# Designing a minibinder for the KH domain of polyribonucleotide nucleotidyltransferase

The target is the KH domain of polyribonucleotide nucleotidyltransferase from *Christiangramia forsetii*: PKMITRRIPNEFIGALIGPGGKVIQELQKETGTTIVINEDPVTEEGIIEILGTEQEGIDKVIAKI

The starting design is a helical minibinder of 84 residues: SRRMRFIAFLYMVIYNAYNGTGVDSTEKFNILDEAAAAETDEEVVETLERLVDALEEDLREGKVARSVYETVKSELENFKRAVS

Folding the sequences together gives this model.
């Protein structure tokens, strides 16, 4: 398994999740990845952890964010 | 803004609480979407009270962790104090 971490502005978290949470759910299914979202309590940035077994799936998620 | 950051935080909490569990979270996200579209802090509070109620239902059915319910409830209380 591989894990890649990216930081995004807090304001973009809602867009990543999408209406009803459907955008991020479909993204995970299409790419075979698990996405975990946390907040850095100091900087208030979103911390996106992308977990997957195939680099291609992880790369697709990175391209979308 | 305080409102936008608060709602973004709740999206993260709900996402992490339900992602991968097999429990349908559509209602919770629809409520959050309503809160994000609200025009006033009072509307946000009223809308998010419905989120707390929905989480309480899931808690009673064993579908969500008590810590998630307590976190959301506590943060809504904090928001209410900040905007009063």
């Amino acid at each position: 398994p591989k894990m890649i971490t990216r930081r995004i502005p807090n304001e973009f978290i809602g867009a990543l999740i999408g209406p009803g949470g459907k955008v991020i759910q479909e993204l995970q299914k299409e790419t075979g990845t698990t996405i975990v979202i946390n907040e850095d309590p100091v900087t208030e940035e979103g911390i996106i952890e992308i977990l997957g077994t195939e680099q291609e799936g992880i790369d697709k998620v990175i391209a979308k964010i | 803004s305080r409102r936008m950051r608060f709602i973004a935080f709740l999206y993260m909490v709900i996402y992490n609480a339900y992602n991968g569990t097999g429990v349908d979270s559509t209602e919770k996200f629809n409520i959050l979407d309503e809160a994000a579209a609200a025009e006033t802090d009072e509307e946000v509070v009223e809308t998010l009270e419905r989120l707390v109620d929905a989480l309480e239902e899931d808690l009673r059915e064993g579908k969500v962790a008590r810590s998630v319910y307590e976190t959301v409830k506590s943060e809504l209380e904090n928001f209410k104090r900040a905007v009063s």

The site on the target centres on a hydrophobic patch formed by helical residues Ile13, Ile17 and Ile24 and strand residues Ile35 and Ile37. The strand also offers its backbone for hydrogen bonding. A loop containing Gly20 and Gly21 borders the patch, as do the acidic Glu39 and Glu44. The binder faces this surface with helices 1 and 2.

All structures and binding effects described here come from evaluating computer models, and none has been measured. Each candidate is built from the best design so far and compared with it.

## Candidate 1: F9K, M12T, N16I and N30Q

Together, F9K, M12T, N16I and N30Q are expected to reduce affinity. In helix 1 of the starting design, Met12 lies against target Ile13, Ile37, Asn38 and Glu39, while Asn16 hydrogen-bonds to the backbone of target Ile37. Binder Phe9 and Asn30 only graze the site. The mutant cannot be placed reliably, perhaps because threonine lacks methionine's reach and an isoleucine side chain cannot hydrogen-bond. The starting design stays.

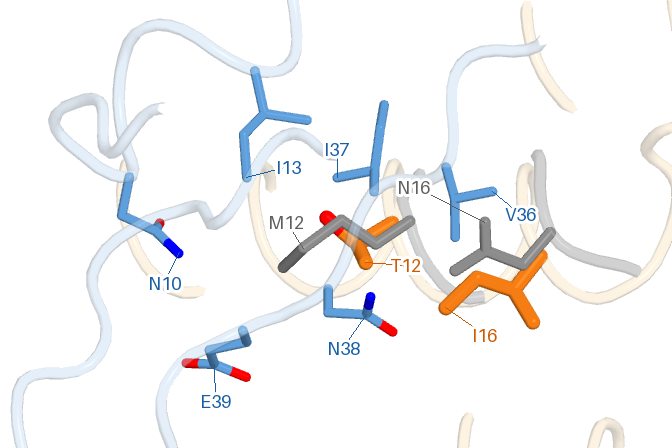
M12T and N16I near target Ile13, Ile37, Asn38 and Glu39, with old side chains in gray, new ones in orange and target residues in blue. Dashes in these pictures mark polar contacts in a single prediction; the text counts only contacts that most of the models share.

## Candidate 2: M12W and T26Q

A large loss of affinity is predicted for M12W with T26Q, and both are discarded. With no dependable model of this complex, the cause is uncertain. A rigid indole may not fit where the flexible binder Met12 sits, but the hydrogen bond from binder Thr26 to target Lys22 is also at stake.

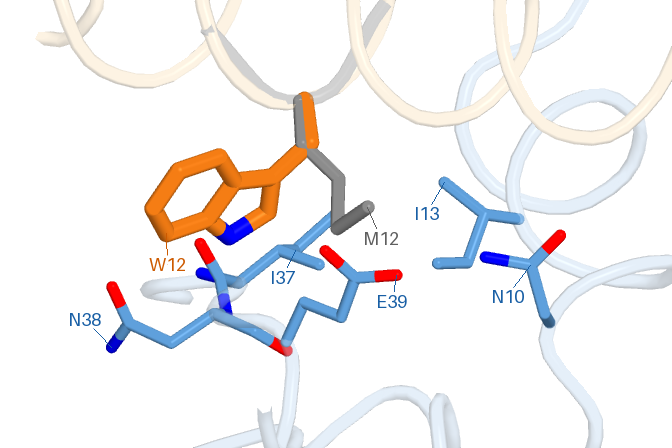
M12W, superimposed on the earlier design's pose, beside target Ile13, Ile37, Asn38 and Glu39.

## Candidate 3: F9R

The single mutation F9R is expected to enhance affinity. Phe9, in binder helix 1, makes only marginal contact with target Glu39, whereas arginine forms a salt bridge with it. A long, positive side chain apparently suits this acidic rim better than an aromatic ring does. F9R is carried forward.

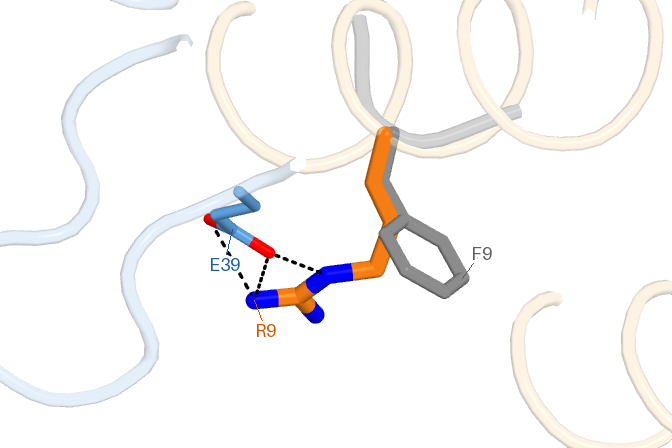
F9R beside target Glu39.

## Candidate 4: N19L

N19L leaves predicted affinity essentially unchanged and is not adopted. Asn19, in the binder loop after helix 1, hydrogen-bonds to target Gln28. Leucine gives up that bond and merely brushes target Gln28, Thr34, Ile35 and Val36. The bond probably contributes little, as is common where water competes for polar groups.

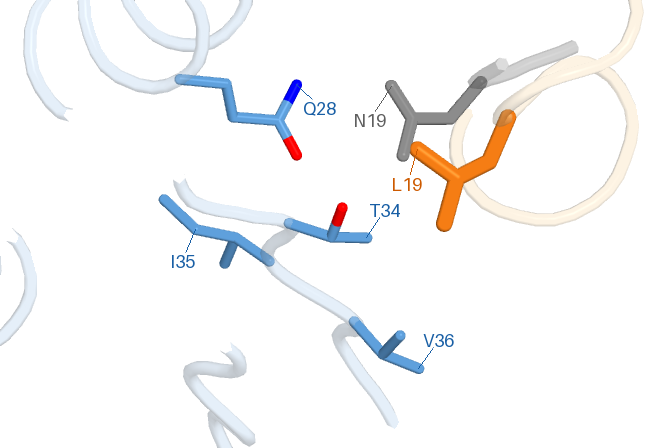
N19L with target Gln28, Thr34, Ile35 and Val36.

## Candidate 5: N16V

N16V is expected to reduce affinity sharply, so asparagine stays. The amide of binder Asn16 bonds to the backbone of target Ile37. Valine has no equivalent group, and the mutant finds no convincing binding position. Covering a polar backbone group without giving it a partner is costly, and valine's β-branching may also weaken helix 1.

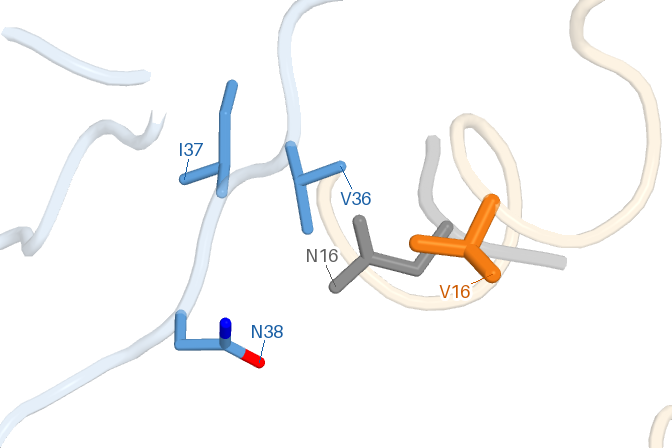
N16V opposite target Val36, Ile37 and Asn38.

## Candidate 6: R5K and F29W

Predicted affinity falls with R5K and F29W, and the pair is dropped. Binder Lys5 preserves the salt bridge to target Glu44, and Trp29 in helix 2 covers target Ile17, Gly20 and Gly21, as phenylalanine does. Elsewhere, binder Asp33 gains contact with target Pro19, but binder Ala8 leaves target Asn10 and binder Thr26 loses its bond to target Lys22. The larger ring may shift the binder, although its effect cannot be separated from that of R5K.

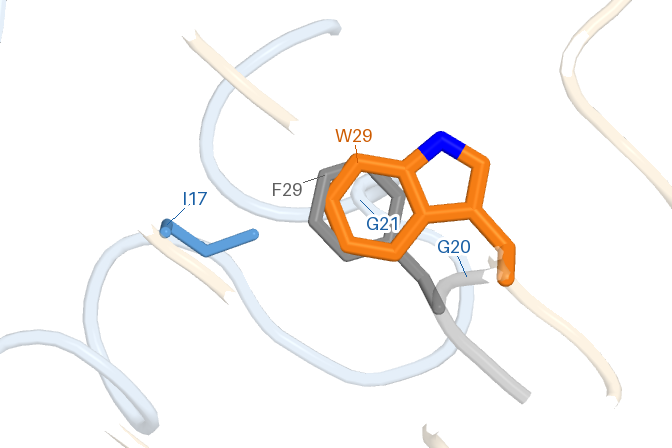
F29W against target Ile17, Gly20 and Gly21.

## Candidate 7: R5E, A8L, R9Y and N30H

The combination of R5E, A8L, R9Y and N30H is expected to reduce affinity greatly and is rejected. No trustworthy complex emerges, but charge offers a plausible reason. Binder Arg5 and Arg9 pair with target Glu44 and Glu39, respectively, and the mutations remove both positive charges while adding a negative one. Leucine may also crowd target Asn10, where binder Ala8 rests.

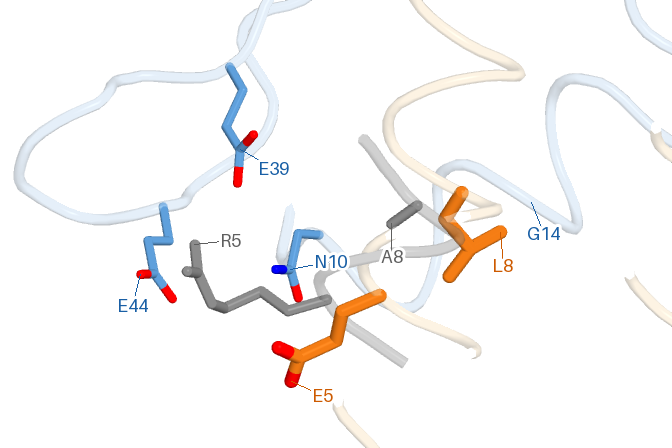
A8L and R5E near target Asn10, Gly14, Glu39 and Glu44.

## Candidate 8: Y15L

Little change in affinity is expected from Y15L, which is not kept. Tyr15, in binder helix 1, contacts target Ile17, Ile24, Ile35 and Ile37 and hydrogen-bonds to Gln28 and the Ile35 backbone. Leucine retains only the packing against Ile17, Ile24 and Ile37, while binder Asn16 gains a bond to target Asn38. That gain may compensate, or tyrosine's polar contacts may bring little net benefit.

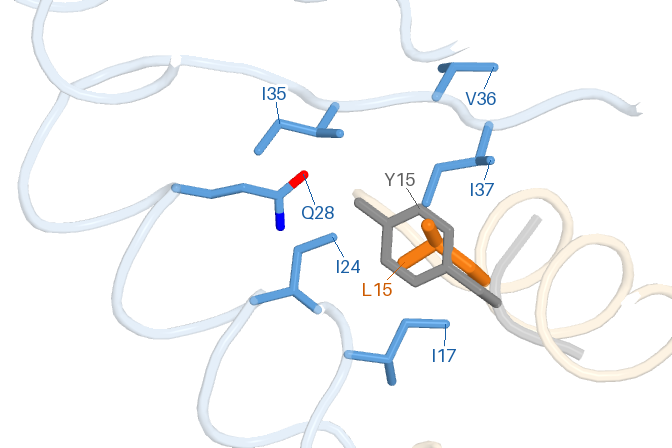
Y15L among target Ile17, Ile24, Gln28, Ile35 and Ile37.

## Candidate 9: M4T and Y15H

M4T with Y15H is expected to enhance affinity greatly. Binder Thr4 touches target Glu11, just as methionine does. Binder His15 makes fewer contacts than tyrosine but keeps the packing against target Ile24 and Ile37 and the bond to the Ile35 backbone. The smaller ring may reach the strand with less strain, though the contacts alone do not explain the gain or apportion it. Both mutations join F9R in the best design so far.

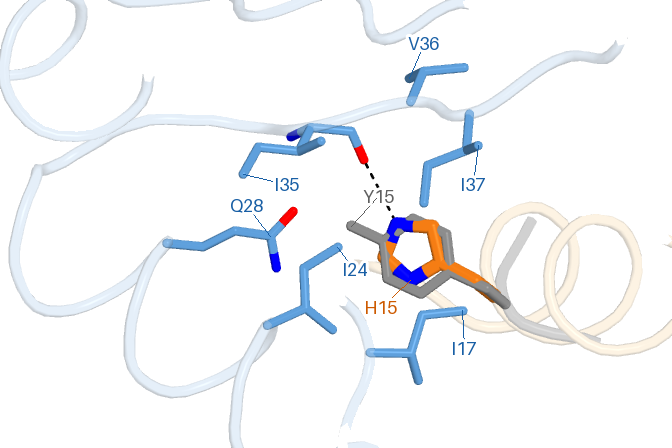
Y15H with target Ile17, Ile24, Gln28, Ile35 and Ile37.

## Candidate 10: T4R, R9K, S25T and F29Y

A steep drop in predicted affinity follows T4R, R9K, S25T and F29Y, so none is retained. Binder Arg4 loses threonine's contact with target Glu11. Binder Arg9 by now bridges target Glu39 and Glu44, but lysine reaches only Glu39. A bond from binder Asn19 to the target Ile35 backbone also disappears, while binder positions 25 and 29 keep their partners. The losses may together outweigh new packing between binder Arg5 and target Glu44.

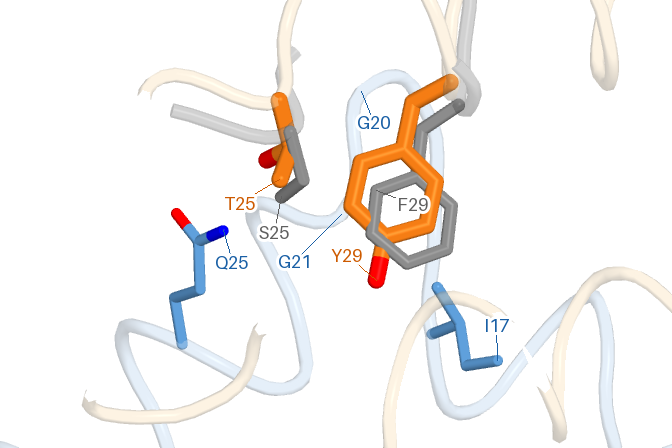
F29Y and S25T near target Ile17, Gly20, Gly21 and Gln25.

## Candidate 11: K80R

K80R is expected to have no appreciable effect on affinity. Neither side chain engages the target from this position in binder helix 4, and the charge is conserved. Binder Arg5 gains packing against target Glu44 without evident benefit, and Lys80 stays.

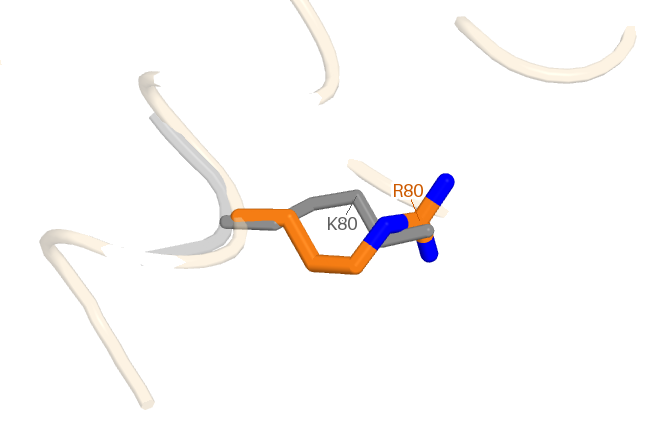
K80R, with no target residue close enough to show.

## Candidate 12: A8H and N16I

Pairing A8H with N16I is expected to reduce affinity severely, and the candidate is set aside. Its binding position is uncertain. Like valine, isoleucine cannot replace the side-chain bond from binder Asn16 to the target Ile37 backbone. Histidine may additionally be too bulky for the space that binder Ala8 occupies beside target Asn10.

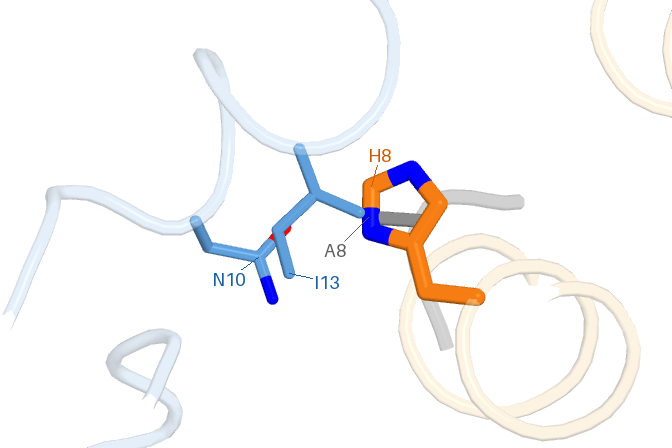
A8H beside target Asn10 and Ile13.

## Candidate 13: H15L and V52L

With H15L and V52L, modelled affinity is much lower, and neither is kept. Binder Leu15 still meets target Ile24 and Ile37 but loses the bond to the Ile35 backbone. New hydrogen bonds from binder Asn16 and Ser25 to target Asn38 and Gln25 do not rescue the design. Taken with candidates 8 and 9, this suggests that histidine suits position 15 better than leucine or tyrosine. However, V52L, away from the target in helix 3, could also disturb the fold.

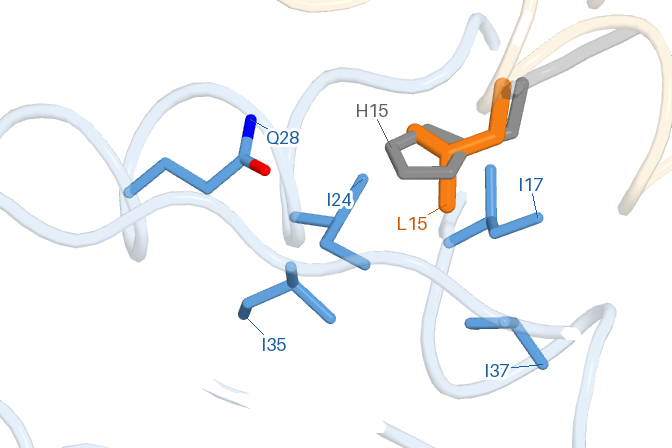
H15L among target Ile17, Ile24, Gln28, Ile35 and Ile37.

## Candidate 14: L10G, K28H, V45I and E46A

L10G, K28H, V45I and E46A are jointly expected to enhance affinity, and all are carried forward. None of these positions, spread over binder helices 1 to 3, holds a consistent contact with the target before or after mutation. Instead, binder Arg5 gains a salt bridge to target Glu39 and packing against Glu44, while binder Arg9 settles against Glu39. The mutations may adjust how helix 1 presents its arginines, but no single one can be credited.

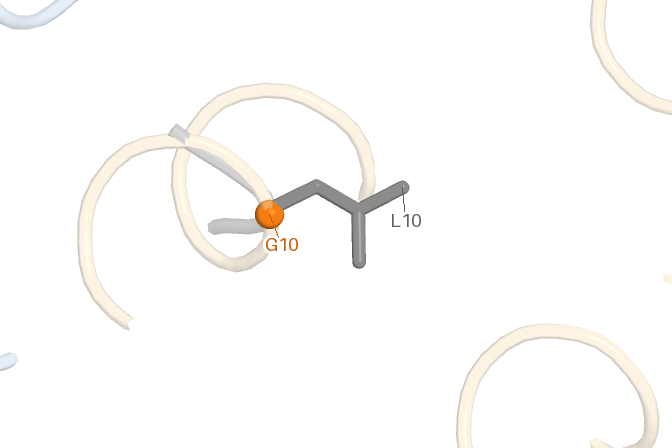
L10G, with no target residue near enough to appear.

## Candidate 15: V64L

Predicted affinity stays about level with V64L, which is not adopted. This binder loop position is out of contact with the target in both designs, so a modestly larger hydrophobic side chain presumably matters little.

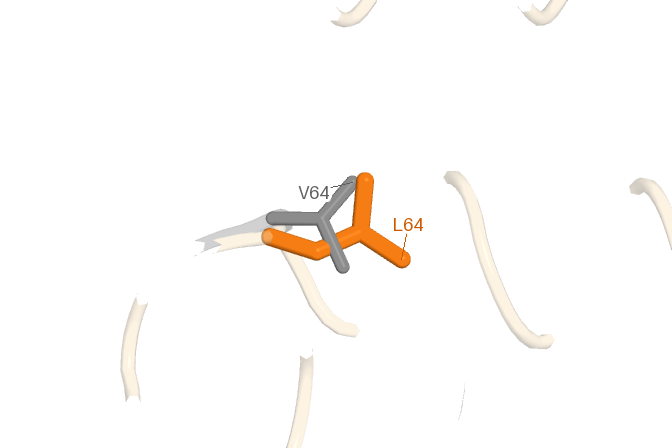
V64L, too far from the target for any of its residues to be drawn.

## Candidate 16: T26D

T26D is expected to reduce affinity substantially, so threonine stays. In binder helix 2, aspartate turns the hydrogen bond with target Lys22 into a salt bridge. Binder Arg5 and Asp33 also gain contacts with target Asn10 and Pro19, respectively. However, binder Thr4 parts from target Glu11, and Arg5 loses its bridge to target Glu39 and its packing against Glu44. An attractive local pairing seems to come at the expense of helix 1.

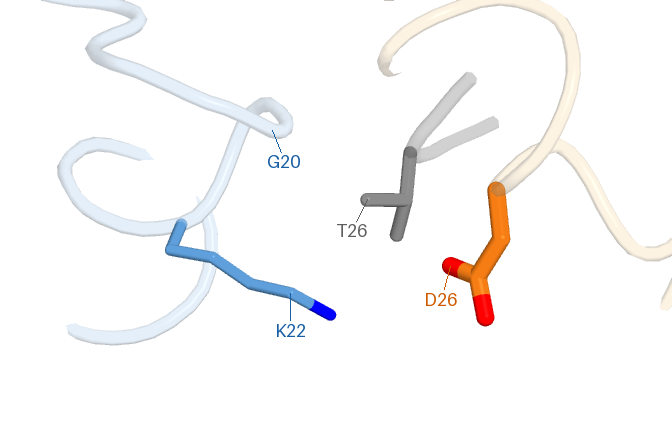
T26D beside target Gly20 and Lys22.

## The resulting design

The best design overall is candidate 14, which carries M4T, F9R, L10G, Y15H, K28H, V45I and E46A and is predicted to bind far more strongly than the starting design.

Its sequence is: SRRTRFIARGYMVIHNAYNGTGVDSTEHFNILDEAAAAETDEEVIATLERLVDALEEDLREGKVARSVYETVKSELENFKRAVS

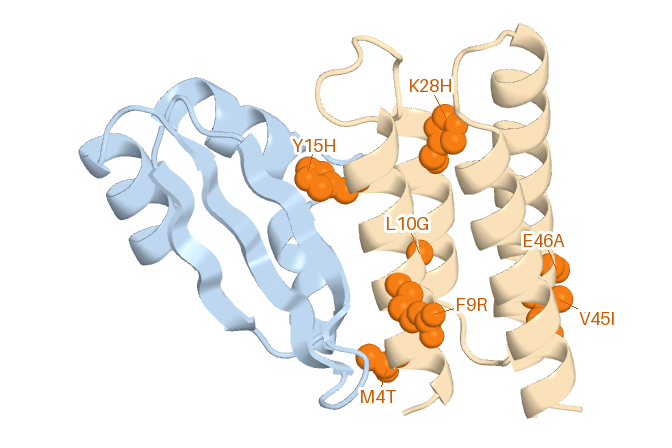
The whole final complex, with the target in pale blue, the binder in pale orange and side chains that differ from the start as orange spheres.

## What this target wants from a binder

The predictions favor a helix that covers the target's isoleucine patch while hydrogen-bonding to the adjacent strand. Binder Tyr11 and the flexible Met12 supply hydrophobic packing, and the small Ala8 fits against target Asn10. Compact polar side chains at binder positions 15 and 16, histidine and asparagine, meet the backbone of target Ile35 and Ile37.

At the acidic rim, the models favor arginines at binder positions 5 and 9, facing target Glu39 and Glu44, with binder Thr4 against target Glu11. In helix 2, they favor keeping Phe29 over target Ile17 and the glycine-containing loop, and a neutral Thr26 beside target Lys22.

The clearest changes to avoid, each predicted to be costly on its own, are valine at binder position 16 and aspartate at 26. Combined mutations also argue, less directly, against bulk at position 8, replacing Met12 or His15, and removing the arginines. Because a new contact can cost others, each mutation is best judged across the whole modelled interface.